A lone tryptophan sits among the helices of this binding site on the RapGH repressor from Clostridium, in a surface that mixes hydrophobic and charged side chains.

Target sequence: MDNNIGNNIRKLRIEKNFTQQQLATKSNVSLSALNKYERGERIPKIDTIEKLATALNVQIDYILGYSNFKRFDSQIMQNDIVDLIQLTDNTDKDFAKLTRNIVDTMYLTINKFVRNKDIETLTIIHDLYRQIWQIKILKTNTDNSNLLDIDINTEKHNYEIHKKQINILLDKLYENNKTDTCK

The starting design is a three-helix minibinder of 72 residues: SEEEEMARIDVAALIVTINNLIKELNSDKEEELQAIIKLYKEKDYEKAGILAEKLLYAVRRQHLVRKLAAQQ

Modelled complex:
């Protein structure tokens, strides 16, 4: 009886320090049914798995064994990176290298700060990326004009705000050195 | 105020991104996006921003689930 769904539910429940009764209550699943699910004697329907996933604060696909990520946003990140790599597989070698170098540079930029849990620096870096993203996504075009009335004057106004914010963020990034706080 | 302008820009970017994803994915979440656009036009950027972030997550989740199902 090798049922990954039941084992995943039991493992997650124990990690959260829930008794079977506590998880049953939180997920609105009967205690008897939960006991059978965890032992692999009954396979829960998809709507029951959704309730358990919500109560255990994990994505459904983790309980199902389709994902190694407890959080769906981590799986989104992995798939986004794979998609970028796959989009360039059959393109010109120099173009493909440029795209992969961008991903590599991103990793080199943030790796140490993630390892050290440097929330302040990571927040600044995220805000810088957000400015770049917003500059490009809010360009004037037919769709944006119809959706939000973004005309060329609005685009230029937004760009001046982005430039000002980028300068502020660069100063913050330069000045927030924890090893240099005494100076 | 500058803070209000930054909040407006943040929400506008979310709305455009969500709209593009809804179209690309033929998502059934257009009504929810229109509710957020209404809040944006009323200048309630705080509420619009919170709802837009939740909707973006929902649309991205829908997309990944469909992509994974297509592989099976």
């Amino acid at each position: 009886m090798d049922n990954n769904i039941g084992n995943n539910i039991r493992k997650l429940r124990i990690e959260k320090n829930f008794t079977q009764q506590q998880l049953a209550t939180k997920s609105n699943v009967s205690l008897s049914a939960l006991n059978k699910y965890e032992r692999g004697e009954r396979i829960p329907k998809i709507d029951t798995i959704e309730k358990l996933a919500t109560a255990l604060n994990v994505q459904i696909d983790y309980i199902l064994g389709y994902s190694n990520f407890k959080r769906f946003d981590s799986q989104i990140m992995q798939n986004d990176i794979v998609d970028l790599i796959q989009l360039t597989d059959n393109t010109d070698k120099d173009f493909a290298k440029l795209t992969r170098n961008i991903v590599d540079t991103m990793y080199l930029t943030i790796n140490k700060f993630v390892r050290n849990k440097d929330i302040e620096t990571l927040t600044i870096i995220h805000d810088l990326y957000r400015q770049i993203w917003q500059i490009k996504i809010l360009k004037t075009n037919t769709d944006n004009s119809n959706l939000l009335d973004i005309d060329i004057n609005t685009e230029k106004h937004n760009y001046e705000i982005h430039k000002k914010q980028i300068n502020i963020l660069l100063d913050k990034l330069y000045e927030n050195n924890k090893t240099d706080t005494c100076k | 105020s500058e803070e209000e302008e930054m909040a407006r820009i943040d929400v506008a970017a979310l709305i455009v991104t969500i709209n593009n994803l809804i179209k690309e994915l033929n998502s059934d979440k257009e009504e929810e996006l229109q509710a957020i656009i209404k809040l944006y036009k009323e200048k309630d950027y705080e509420k619009a921003g919170i709802l837009a972030e939740k909707l973006l997550y929902a649309v991205r989740r829908q997309h990944l689930v469909r992509k994974l199902a297509a592989q099976q």

All structures here, and all verdicts on how a mutation affects binding, are computational predictions rather than measurements. Mutations are always in the binder, and each mutant is built on the parent, the best design so far.

In helix 1, M6 rests against target Q165, while L68 in helix 3 grazes target Q75. What do M6K and L68Q do?

Result: The modelled interaction is about the same, and the parent stays. Both new side chains keep the old contacts, so these positions seem to tolerate polar residues.

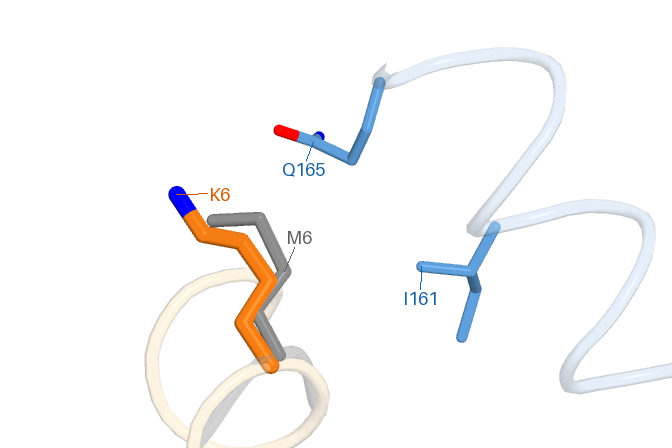
M6K beside target I161 and Q165, with the old side chain gray, the new one orange and target residues blue. Dashes in these pictures mark polar contacts in a single prediction; the text counts only contacts that most of the models share.

E2 in helix 1 forms a salt bridge with target K164 and a hydrogen bond with target Q165. R61 in helix 3 lies against target F72. How do E2V and R61Y fare?

Result: The calculation has no real preference, so neither is kept. V2 still touches both partners, while Y61 retains target F72 and hydrogen-bonds to target D61. Gains may offset losses.

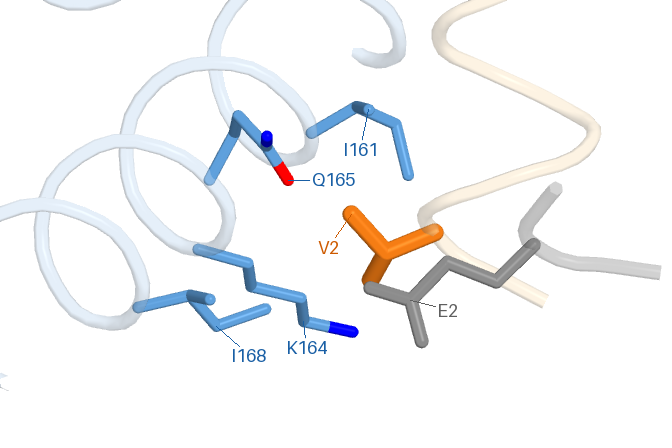
E2V near target I161, K164 and Q165.

Along helix 1, D10 makes a salt bridge to target R130 and a hydrogen bond to target Q134, and A12 meets target L138. What follows from D10Q with A12W?

Result: The pair is strongly disfavored by the calculation. W12 reaches target I137, L138, L148 and I150, but Q10 merely touches target R130. Lost polar bonds, added bulk or both could be responsible.

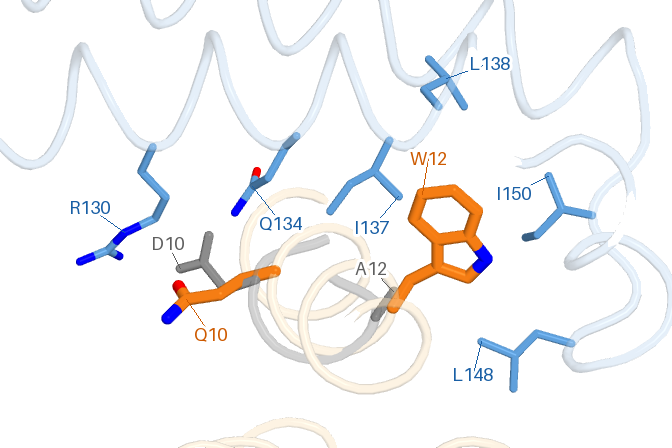
D10Q and A12W among target R130, Q134, I137 and L138.

R61 shares target F72 with its helix 3 neighbor L64, which also contacts target Q75, I76 and N79. What about R61E with L64F?

Result: Predicted binding holds steady, and the parent is retained. E61 lets go of the target and F64 keeps only target N79, suggesting that the lost contacts contribute little.

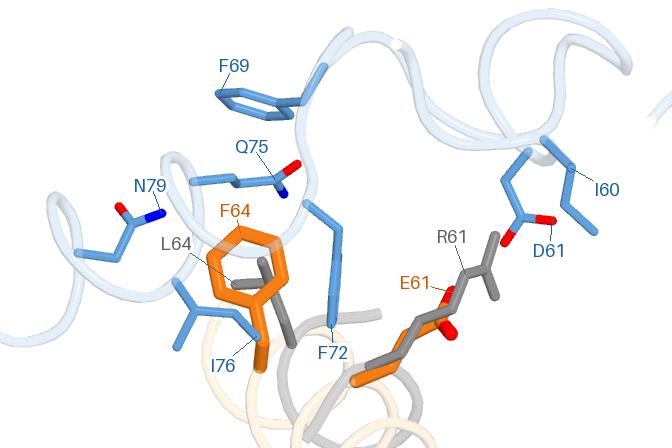
R61E and L64F near target F72, Q75, I76 and N79.

K23 in helix 1 pairs its charge with target D143. How does K23L compare?

Result: It is computed to be neutral and is not adopted. L23 finds no lasting partner. The salt bridge appears dispensable, perhaps because water competes for both charges.

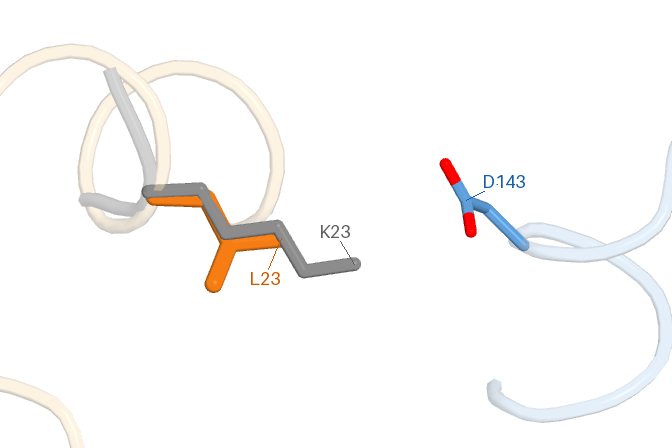
K23L beside target D143.

I15 in helix 1 leans on target L147 and L148. What happens when I15V removes one carbon?

Result: The modelled interaction gets stronger, and this mutant becomes the parent. V15 touches the same leucines, while binder K23 loses its salt bridge. The contacts do not explain the gain, though valine may fit more comfortably.

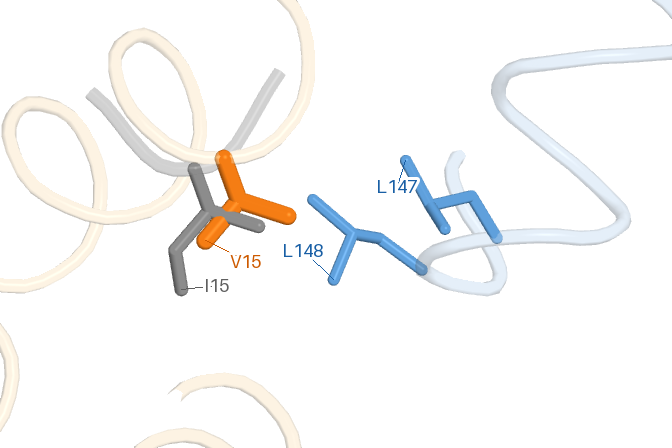
I15V beside target L147 and L148.

I9 in helix 1 nestles among target Q134, N158 and I161, next to D10 and its bonds to target R130 and Q134. What do I9V and D10S bring?

Result: The change is computed to be unfavorable. V9 contacts target N158 and H162, and S10 offers target R130 a hydrogen bond in place of the salt bridge. Either shortened side chain could account for the loss.

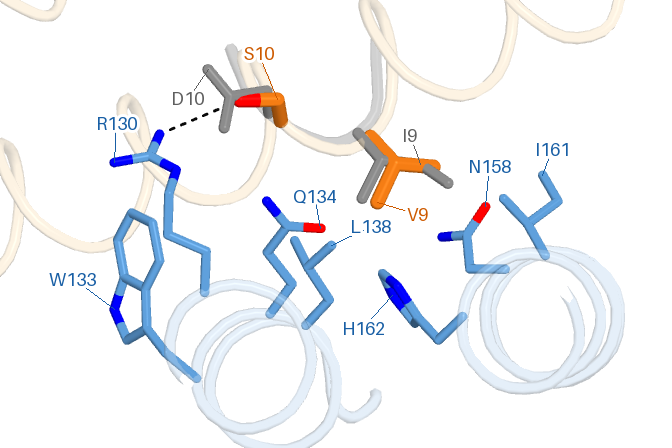
I9V and D10S among target R130, Q134, N158, I161 and H162.

Also in helix 1, E5 hydrogen-bonds to target H157 and touches target I161, while N20 brushes target I137. How does E5Q with N20H turn out?

Result: The modelled interaction gets weaker. Q5 loses the hydrogen bond, H20 remains peripheral, and binder I9, A12 and V15 lose some packing. The helix may sit less well, through either mutation.

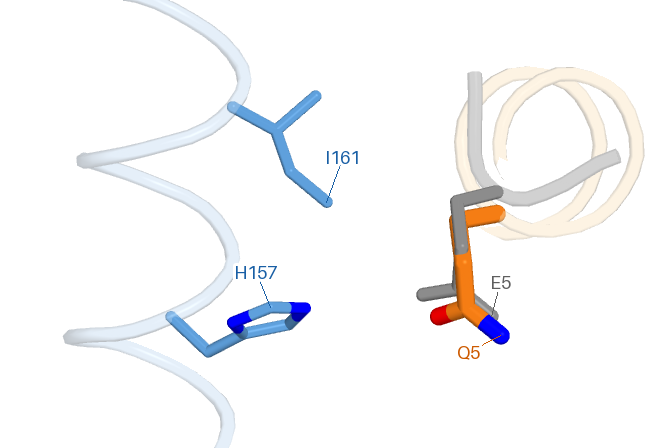
E5Q beside target H157 and I161.

M6 still touches target Q165, whereas R66 in helix 3 has no regular target partner. What comes of M6L and R66K?

Result: The pair is favored by the calculation, and both join V15 in the parent. L6 keeps target Q165 and K66 stays unengaged, so the contacts reveal neither the reason nor which mutation matters.

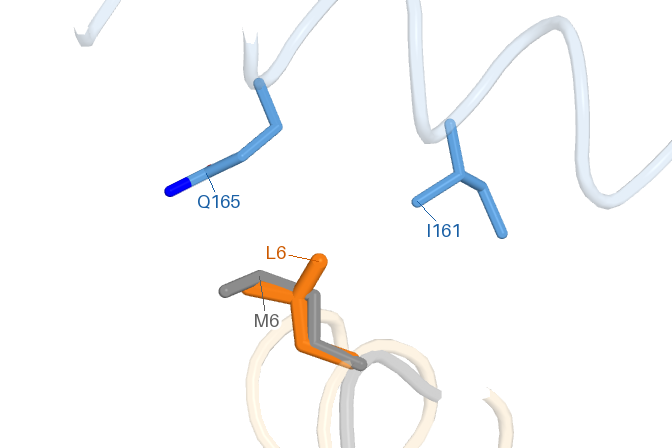
M6L beside target I161 and Q165.

A13, midway along helix 1, faces the target's tryptophan, W133, together with target Q134 and L138. What is the effect of A13I?

Result: It is computed to be highly unfavorable, and the binder can no longer be placed reliably on the target. A space that suits a methyl group probably cannot hold a branched side chain.

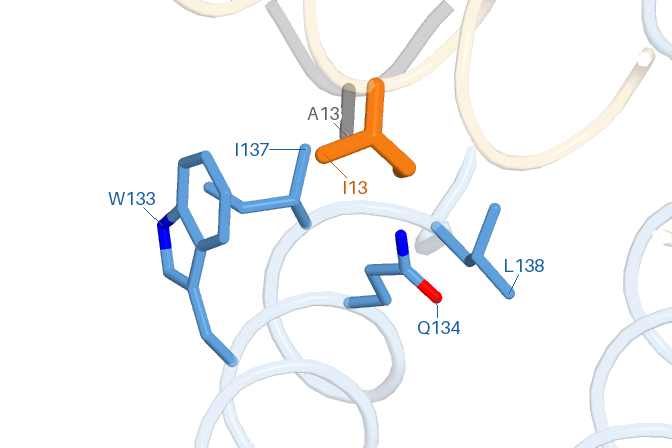
A13I among target W133, Q134, I137 and L138.

A70, near the end of helix 3, makes no consistent contact with the target. Does A70R change anything?

Result: The modelled interaction is essentially unchanged, and the parent stands. Binder V65 now touches target F72, but R70 itself seems too remote to contribute.

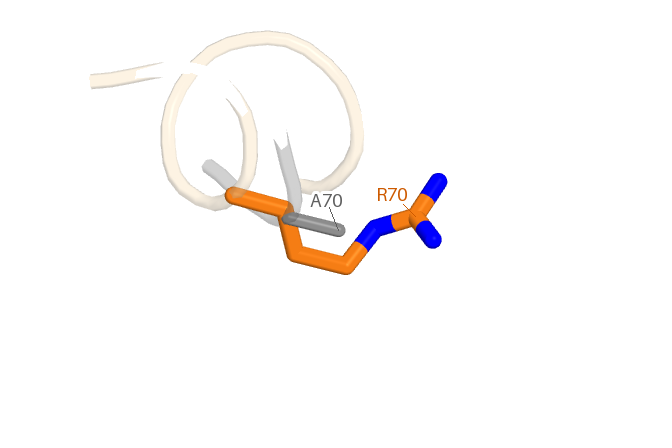
A70R, with no target residue close enough to draw.

Back in helix 1, V16 contacts target I137 and N144, and N19 lies against target L147. Where do V16A and N19D lead?

Result: The calculation disfavors this mutant. A16 trades its partners for target N141, and D19 keeps target L147, though binder V15 loses it. Poorer filling or a charge beside leucine could be the cost.

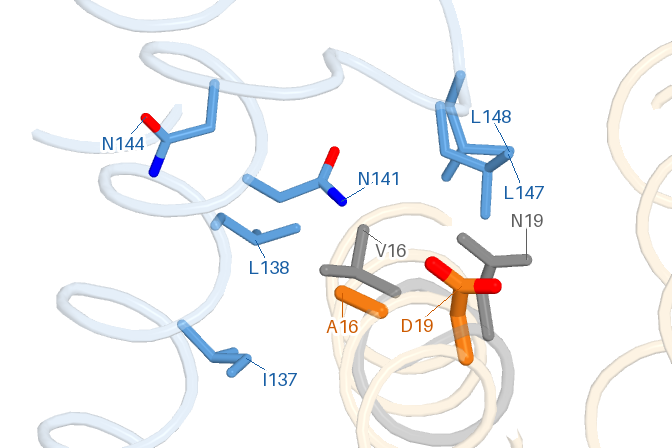
V16A and N19D near target I137, N141, N144 and L147.

R8 in helix 1 hydrogen-bonds to target N158, which I9 also touches along with target Q134 and I161. How do R8K and I9Q perform?

Result: The modelled interaction gets much weaker. K8 disengages, and Q9 now contacts target L138, N158 and H162. Losing arginine's reach, isoleucine's hydrophobic shape or both may explain it.

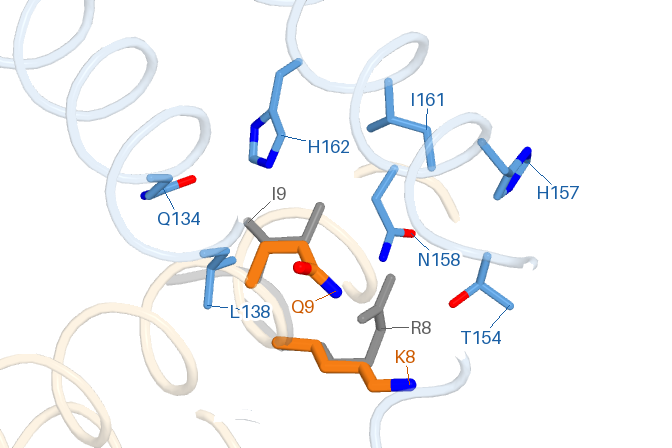
R8K and I9Q among target Q134, L138, N158, I161 and H162.

V16 sits against target I137 and N144, and E53 in helix 3 forms a salt bridge with target R130. What if V16L is combined with E53D?

Result: This combination is computed to be unfavorable. D53 preserves the bridge, while L16 shifts to target L138 and N141, and binder A12 and A13 lose target L138. Leucine may crowd its neighbors, although its effect is not isolated.

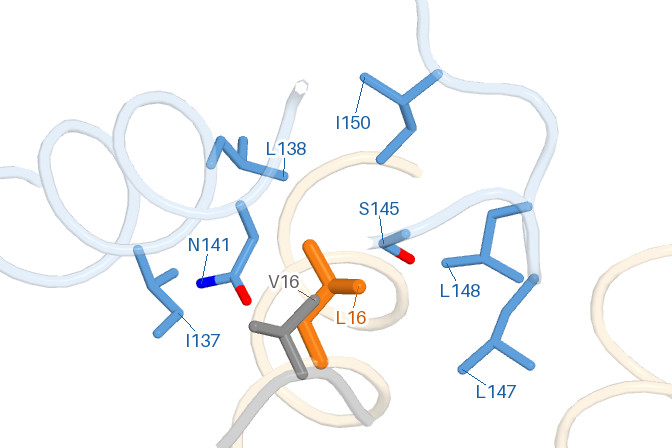
V16L near target I137, L138 and N141.

R8 donates its hydrogen bond to target N158. What does R8L do alone?

Result: Predicted binding weakens. L8 only skims target D151 and N153, and binder A12 and V15 lose some packing. Since lysine also missed target N158, arginine's long reach and polar tip probably matter.

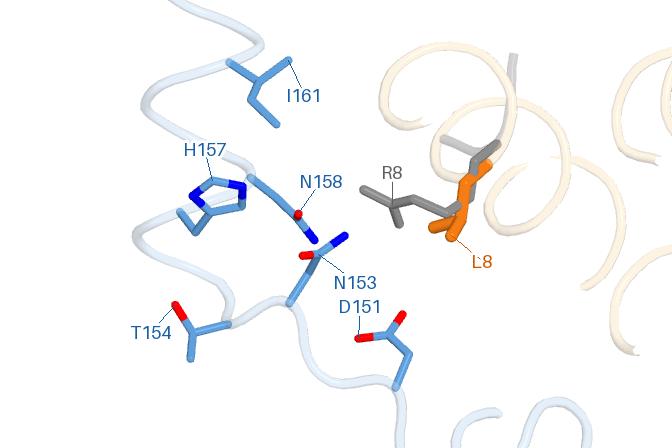
R8L near target D151, N153 and N158.

The best design carries M6L, I15V and R66K, and the calculation strongly favors it over the start: SEEEELARIDVAALVVTINNLIKELNSDKEEELQAIIKLYKEKDYEKAGILAEKLLYAVRRQHLVKKLAAQQ

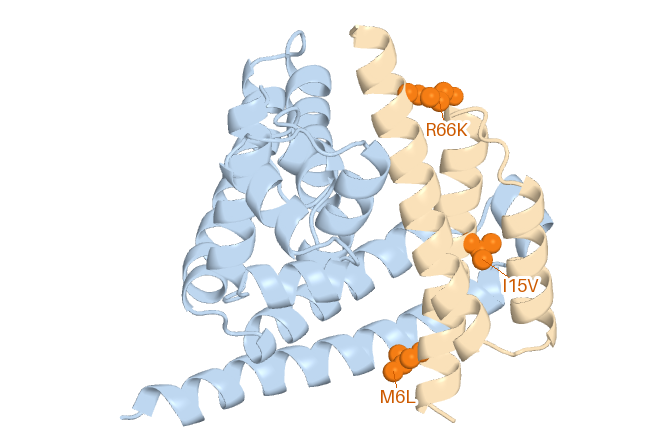
The final complex, with the target pale blue, the binder pale orange and the side chains changed by M6L, I15V and R66K as orange spheres.

The predictions favor an interface carried by a closely fitted helix 1. Single mutations support arginine at binder position 8 for target N158, a tiny alanine at 13 against target W133, and valine at 15 against target L147 and L148. Paired mutations suggest, less firmly, keeping the binder's acidic E5 and D10 for target H157 and R130, its branched hydrophobic I9 and V16, and its small A12. Binder L6 and K66 are supported only as a pair.

Binder positions 2, 23, 61, 64, 68 and 70 tolerate the replacements tried. The predictions discourage adding bulk at 13 or giving up the hydrogen bond at 8 and, on the evidence of pairs alone, enlarging 12 or 16, trimming 9 or 16, and losing the polar bonds at 5 and 10.